# Designing a minibinder against a TonB family protein

The target was a TonB family protein from Bacteroidota.

Target sequence: MYLKKILMGLILGLGISLIANQAKAQETVQKQVEEMPVPPGGMEGFTKYMIENLKYPAAAKEANIQGMVMVTFVVRADGSVDTIEVLRGIGGGCDEEAVRVVAESGKWTPGKNGGKAVATQMTLPIQFKI

Starting minibinder: QAARLLSPEEFKESMEEIAEFLEGDPQQAKFAAEQFVLLVVRQAAAELKEEGGEEISEEKIKERIELYKNQARAFLQELLERRRRARQQ

Every structure and every change in binding described here came from computation rather than measurement.

## The ends of the second helix

We begin with R42F+Q43Y. Binder R42 had formed a salt bridge with target E44 and rested on T47, while binder Q43 lay against target I51. The mutant was predicted to bind far worse. Both new rings reached target I51, but the salt bridge was gone, so extra packing apparently did not make up for removing the polar side chains.

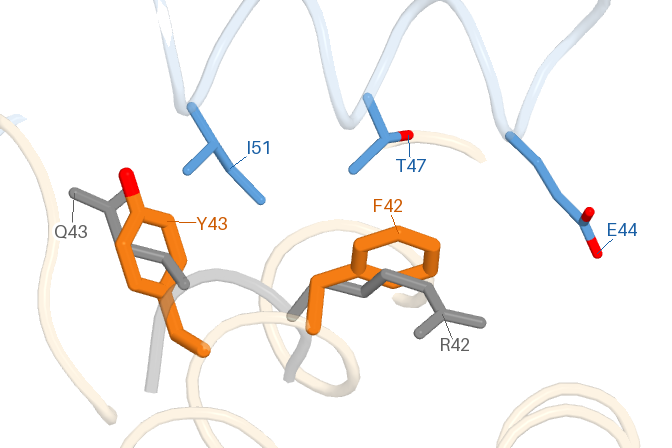
R42F+Q43Y beside target E44, T47 and I51, with old side chains gray, new ones orange and target residues blue. In every panel, a dashed line is a polar contact in that particular model; the description keeps to bonds found in a majority of the models.

Next came R4D+Q28I. Binder R4 had only grazed target K129, but binder Q28 had hydrogen-bonded to the backbone of target K31, Q121 and T123 and touched M36. Predicted binding was far worse, and no reliable bound structure emerged. Isoleucine has no side-chain donor or acceptor, which made Q28I the likelier cause.

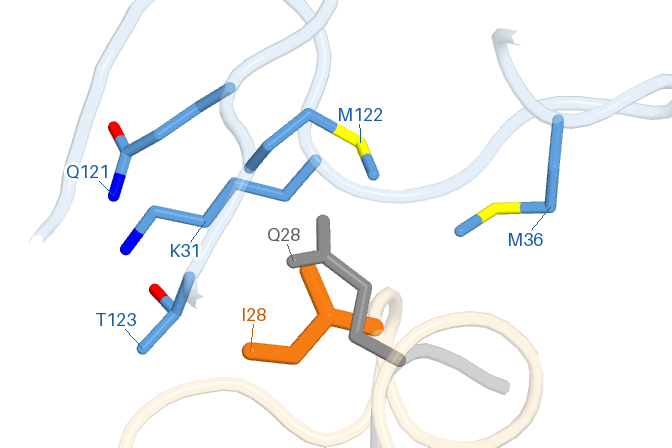
Q28I laid onto the earlier design's pose, among target K31, M36, Q121, M122 and T123.

E17D+R42E changed binder residues that had formed salt bridges with target R88 and E44, respectively. This pair was predicted to bind worse. The shorter D17 still reached target R88, whereas E42 kept only its contact with target T47. Placing an acid near the acidic E44 probably contributed.

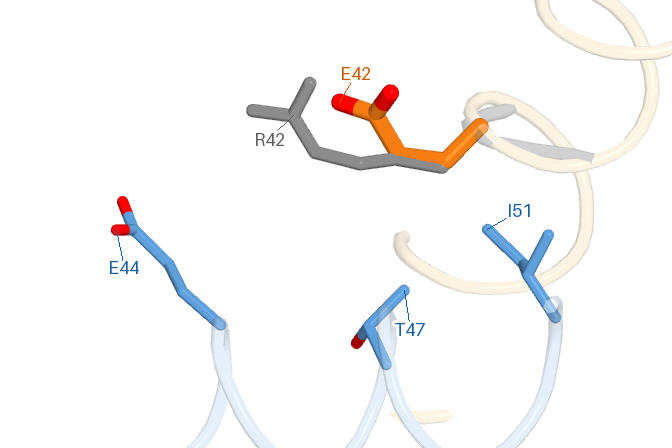
R42E with target E44, T47 and I51.

## Around target M36 and K129

In L5M+L6F+F31Q+A32V, binder L5 had brushed target K129 and L6 had packed against it. Binder F31 had sat among target M36, M43, M122 and L124, and binder A32 against target P125. The mutant was predicted to bind about as well as the parent sequence and was not kept. Q31 retained only target M36, but F6 added target Q127 and V32 added target T123, so gains may have offset losses.

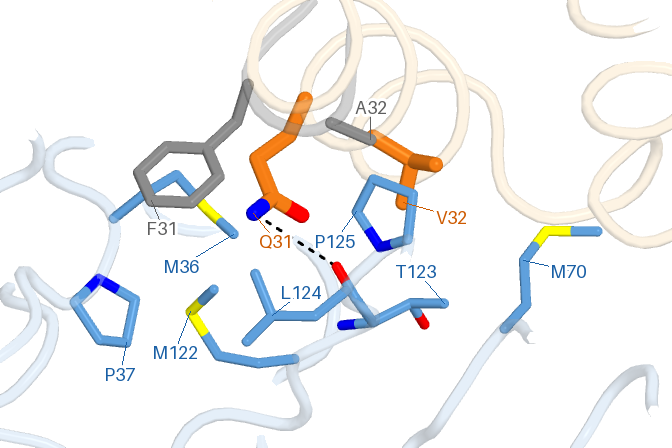
F31Q and A32V near target M36, M122, T123, L124 and P125.

A3I+E47Q replaced binder residues that had made no lasting contact with the target. It was predicted to bind better and became the parent sequence. I3 still made no steady contact, but Q47 hydrogen-bonded to the backbone of target K129, and binder Q43 now did the same with target Q127. An amide can donate a hydrogen bond where a carboxylate cannot, which pointed to E47Q, although neither swap was tested alone.

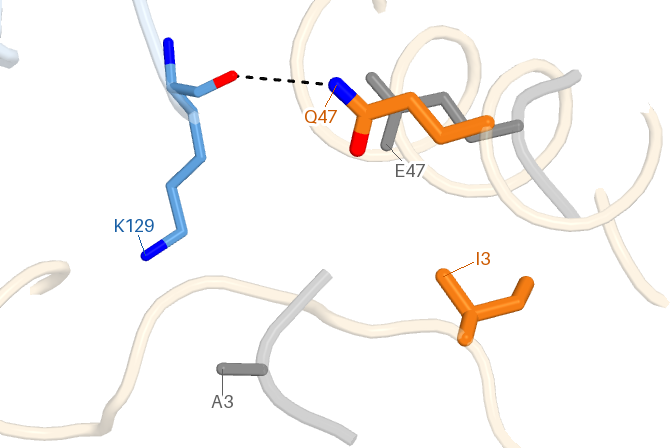
E47Q and A3I, shown with target K129.

On that background came F31L+L39K+V40I+R42E. Binder F31 had occupied the target's M36, M43, M122 and L124 patch, and binder R42 had paired with target E44. Binder L39 and V40 had both touched target Q127, with L39 also on M50. The prediction was for worse binding. K39 gained a hydrogen bond to the Q127 backbone and I40 kept its contact, but L31 reached only target M43 and E42 lost the salt bridge. Either loss could have mattered.

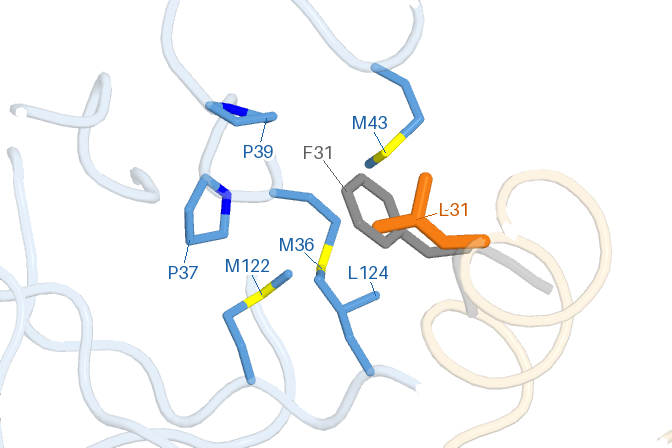
F31L near target M36, M43, M122 and L124.

## Along the second helix

E20T+Q35D+V40A+Q47A altered binder E20, which had paired with target R88, and binder Q35, which had lain on target M43, F46 and L124. Binder V40 had touched target Q127, and binder Q47 the K129 backbone. This mutant was predicted to bind worse. T20, A40 and A47 all fell out of steady contact, while D35 sat against target M43 and F46, probably a poor home for a charge.

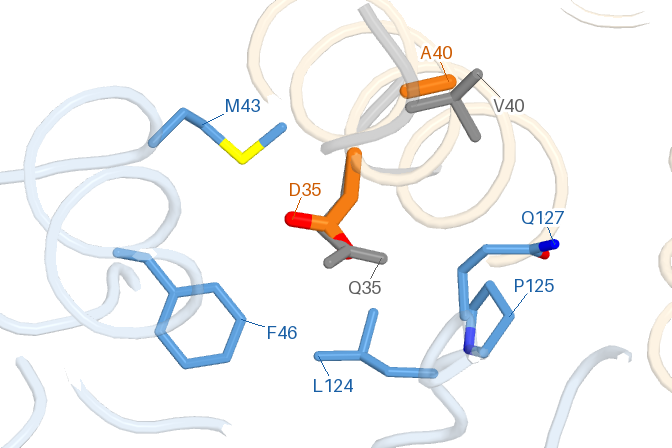
Q35D and V40A with target M43, F46, L124, P125 and Q127.

Then we had F21D+L22P+F36Y+V40N. Binder F21 had packed against target M70, L87 and R88, and binder L22 against target T123. Binder F36 had covered target M68, P125 and Q127, the last shared with binder V40. Binding was predicted to be worse. D21 moved to target T123 and P22 to L87, while Y36 held only M68 and N40 skimmed Q127. Replacing a ring with an acid and putting proline in the first helix may have unseated that helix, whose E17 also lost its salt bridge.

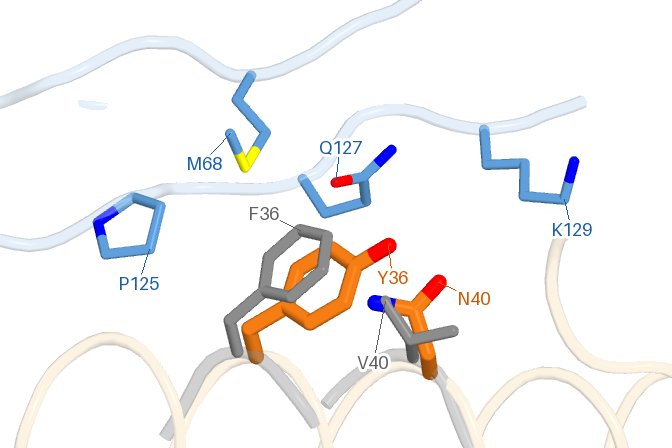
F36Y and V40N beside target M68, P125, Q127 and K129.

With Q27K+L39M, binder Q27 had hydrogen-bonded to the backbone of target V33 and touched M36, while binder L39 had met target M50 and Q127. Predicted binding was essentially unchanged, so the parent sequence stayed. K27 preserved its contacts and added the backbone of target E34, and M39 kept M50 but lost Q127. Both replacements seemed able to do much the same job as the originals.

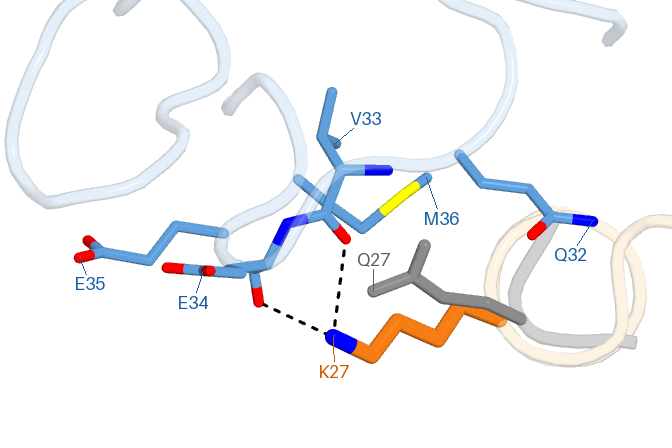
Q27K alongside the target stretch from Q32 to M36.

Consider E20G+Q28N+Q35F+R87A. Binder E20 had paired with target R88, binder Q28 had bonded to the backbone of target K31, Q121 and T123, and binder Q35 had touched target M43, F46 and L124. Binder R87 had no steady partner. The mutant was predicted to bind about the same and was set aside. F35 extended to target M50 and P125, but G20 lost the salt bridge and the shorter N28 no longer reached target K31 or M36. Those changes may have cancelled out.

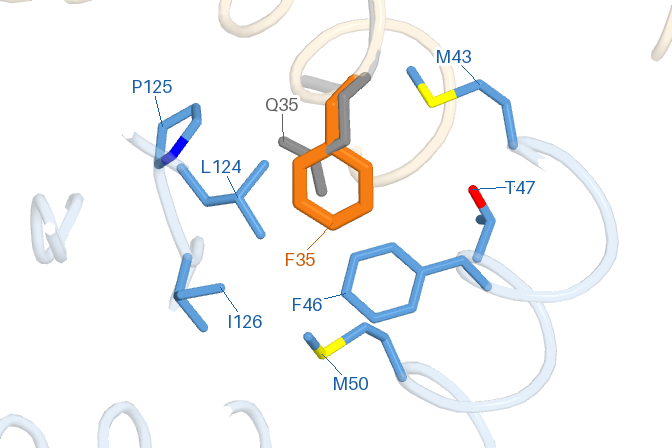
Q35F among target M43, F46, T47, M50, L124, P125 and I126.

## The first helix and its flanking loops

E17H+F21M+A32E+L38M changed binder E17, which had touched target M68 and paired with R88, and binder F21, which had lain on target M70, L87 and R88. Binder A32 had sat just off target T123, L124 and P125, and binder L38 on target M43. This combination was predicted to bind far worse. It gave no dependable bound structure, so there were no contacts to inspect. Removing the acid and ring beside target R88, or crowding a glutamate into position 32, could each have been responsible.

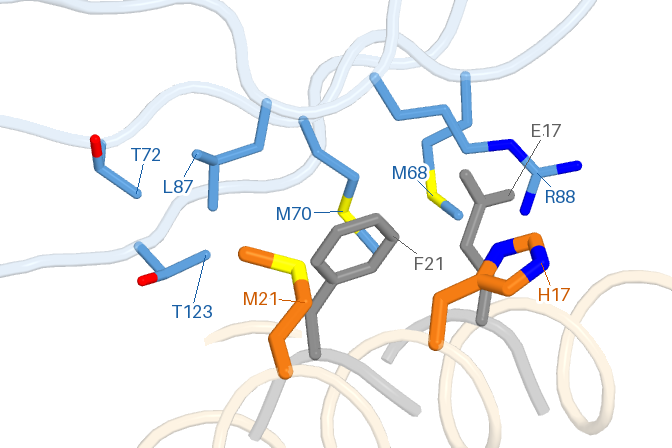
E17H and F21M near target M68, M70, L87 and R88.

In L6R+G24P, binder L6 had leaned on target K129, and the backbone of binder G24 had hydrogen-bonded to target Q32. The pair was predicted to bind worse. Yet R6 added a hydrogen bond to target Q127, and P24 kept the backbone bond. Some packing disappeared elsewhere and some appeared, so the contacts offered no clear explanation.

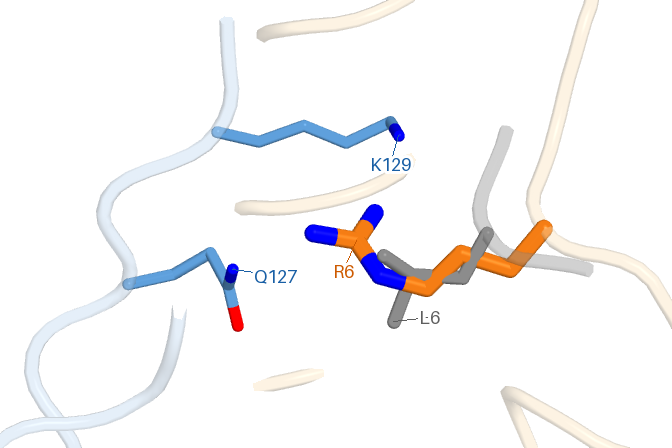
L6R with target Q127 and K129.

L5M+S14Q+D25Q+Q28E again involved binder Q28, with its bonds to the backbone of target K31, Q121 and T123. Binder S14 had touched target M68, while binder L5 had grazed target K129 and binder D25 target K31 and Q32. Here the prediction was far worse binding. Q14 kept its contact and Q25 bonded to target Q121, but E28 retained only T123 among its backbone partners. Glutamate has the shape of glutamine without its donor group, a likely handicap facing backbone carbonyls.

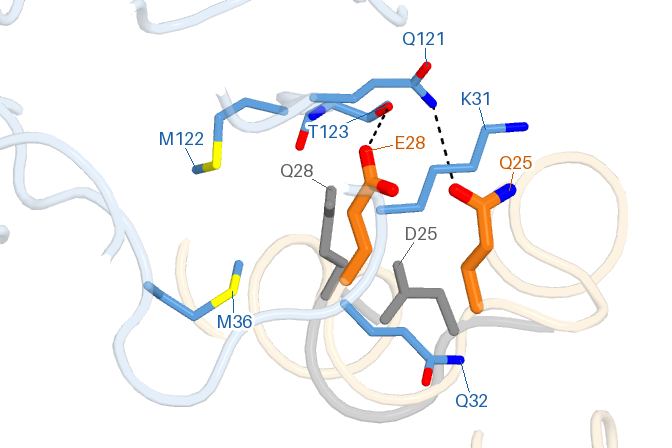
Q28E and D25Q among target K31, Q32, M36, Q121, M122 and T123.

## Binder position 36 and its surroundings

In E34A+F36L+L39F+Q47L, binder E34 had skimmed target M43, and binder F36 had spanned target M68, P125 and Q127. Binder L39 had touched target M50 and Q127, and binder Q47 the K129 backbone. The mutant was predicted to bind far worse. L36 and L47 made no steady contact, F39 shifted to target I51, and binder Q43 lost its backbone hydrogen bond. Together, these swaps probably loosened the hold around target Q127.

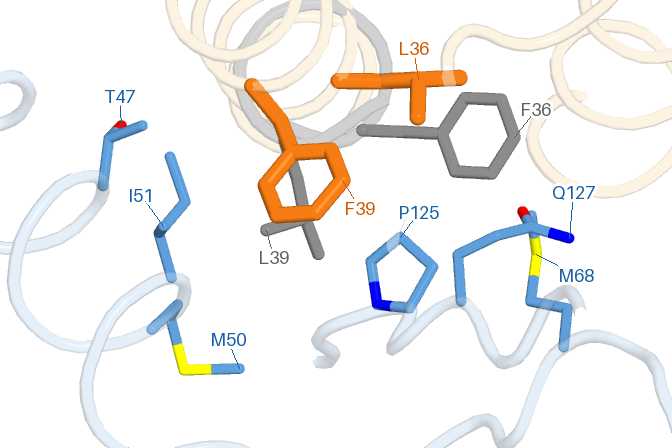
L39F and F36L near target M50, I51, M68, P125 and Q127.

E10D+F21S+D25W+F36A replaced binder F21, from the target's M70, L87 and R88 patch, and binder F36, from the M68, P125 and Q127 patch. Binder E10 had paired with target K129, and binder D25 had brushed target K31 and Q32. Far worse binding was predicted. D10 kept the salt bridge and W25 packed on target K31, but S21 hardly reached its patch and A36 held only P125. The small side chains likely left both surfaces poorly covered.

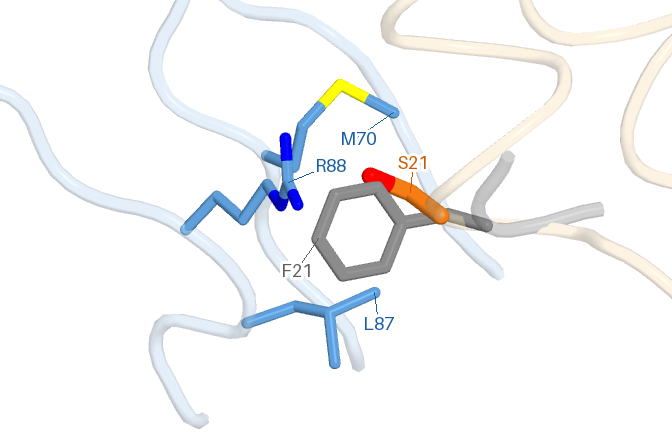
F21S facing target M70, L87 and R88.

Q35F+F36Y+F75D+A86L changed binder Q35, which had touched target M43, F46 and L124, and binder F36, which had touched target M68, P125 and Q127. Binder F75 and A86, in the third helix, had no steady target contact. This mutant was predicted to bind better and became the parent sequence. F35 added target M50, P125 and I126, Y36 held M68 and P125, and the third-helix swaps stayed out of contact. Filling the hydrophobic patch at position 35 was a plausible reason, this time with binder E20 and Q28 intact, though no swap was isolated.

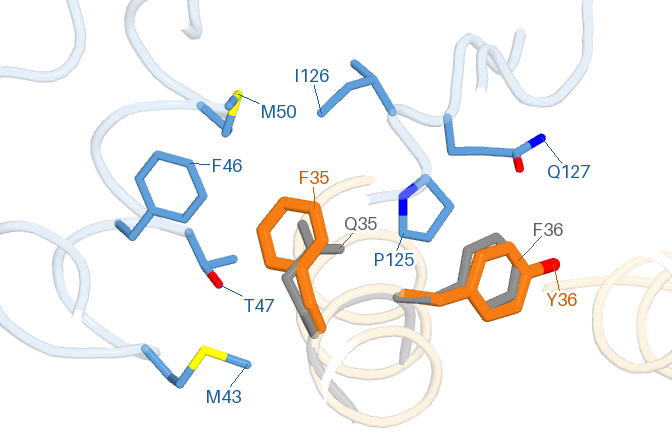
Q35F and F36Y among target M43, F46, T47, M50, P125, I126 and Q127.

## What this target wants from a binder

The best design carried A3I+Q35F+F36Y+E47Q+F75D+A86L. It was predicted to bind better than the starting minibinder, with a confidently modelled interface.

Final sequence: QAIRLLSPEEFKESMEEIAEFLEGDPQQAKFAAEFYVLLVVRQAAAQLKEEGGEEISEEKIKERIELYKNQARADLQELLERRRRLRQQ

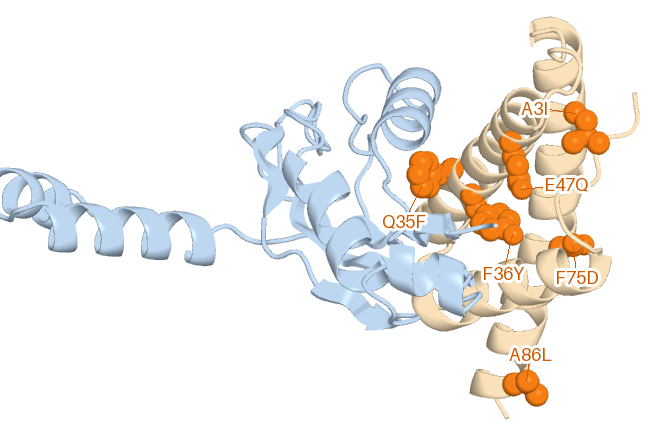
The final complex, with the target pale blue, the binder pale orange and side chains that differ from the start as orange spheres.

Since swaps always came in groups, the lessons for individual positions remained inferences. The predictions favored aromatic side chains at binder 21, against target M70, L87 and R88; at binder 35, against target M43, F46, M50 and L124 to I126; and at binder 36, against target M68 and P125. Binder F31 also packed broadly, although one mutant tolerated glutamine there.

Around that core, the predictions favored an amide at binder 28 to meet the target backbone, with acids retained at binder 10 and 17 opposite target K129 and R88. Arginine at binder 42 and glutamine at 47 were also favored, although the final model showed neither the salt bridge to target E44 nor the hydrogen bond to the K129 backbone, so their roles were uncertain.

The predictions argued against giving up the rings at binder 21 and 36, replacing the amide at 28 with a hydrophobic or acidic side chain, and introducing acids at 32, 35 or 42.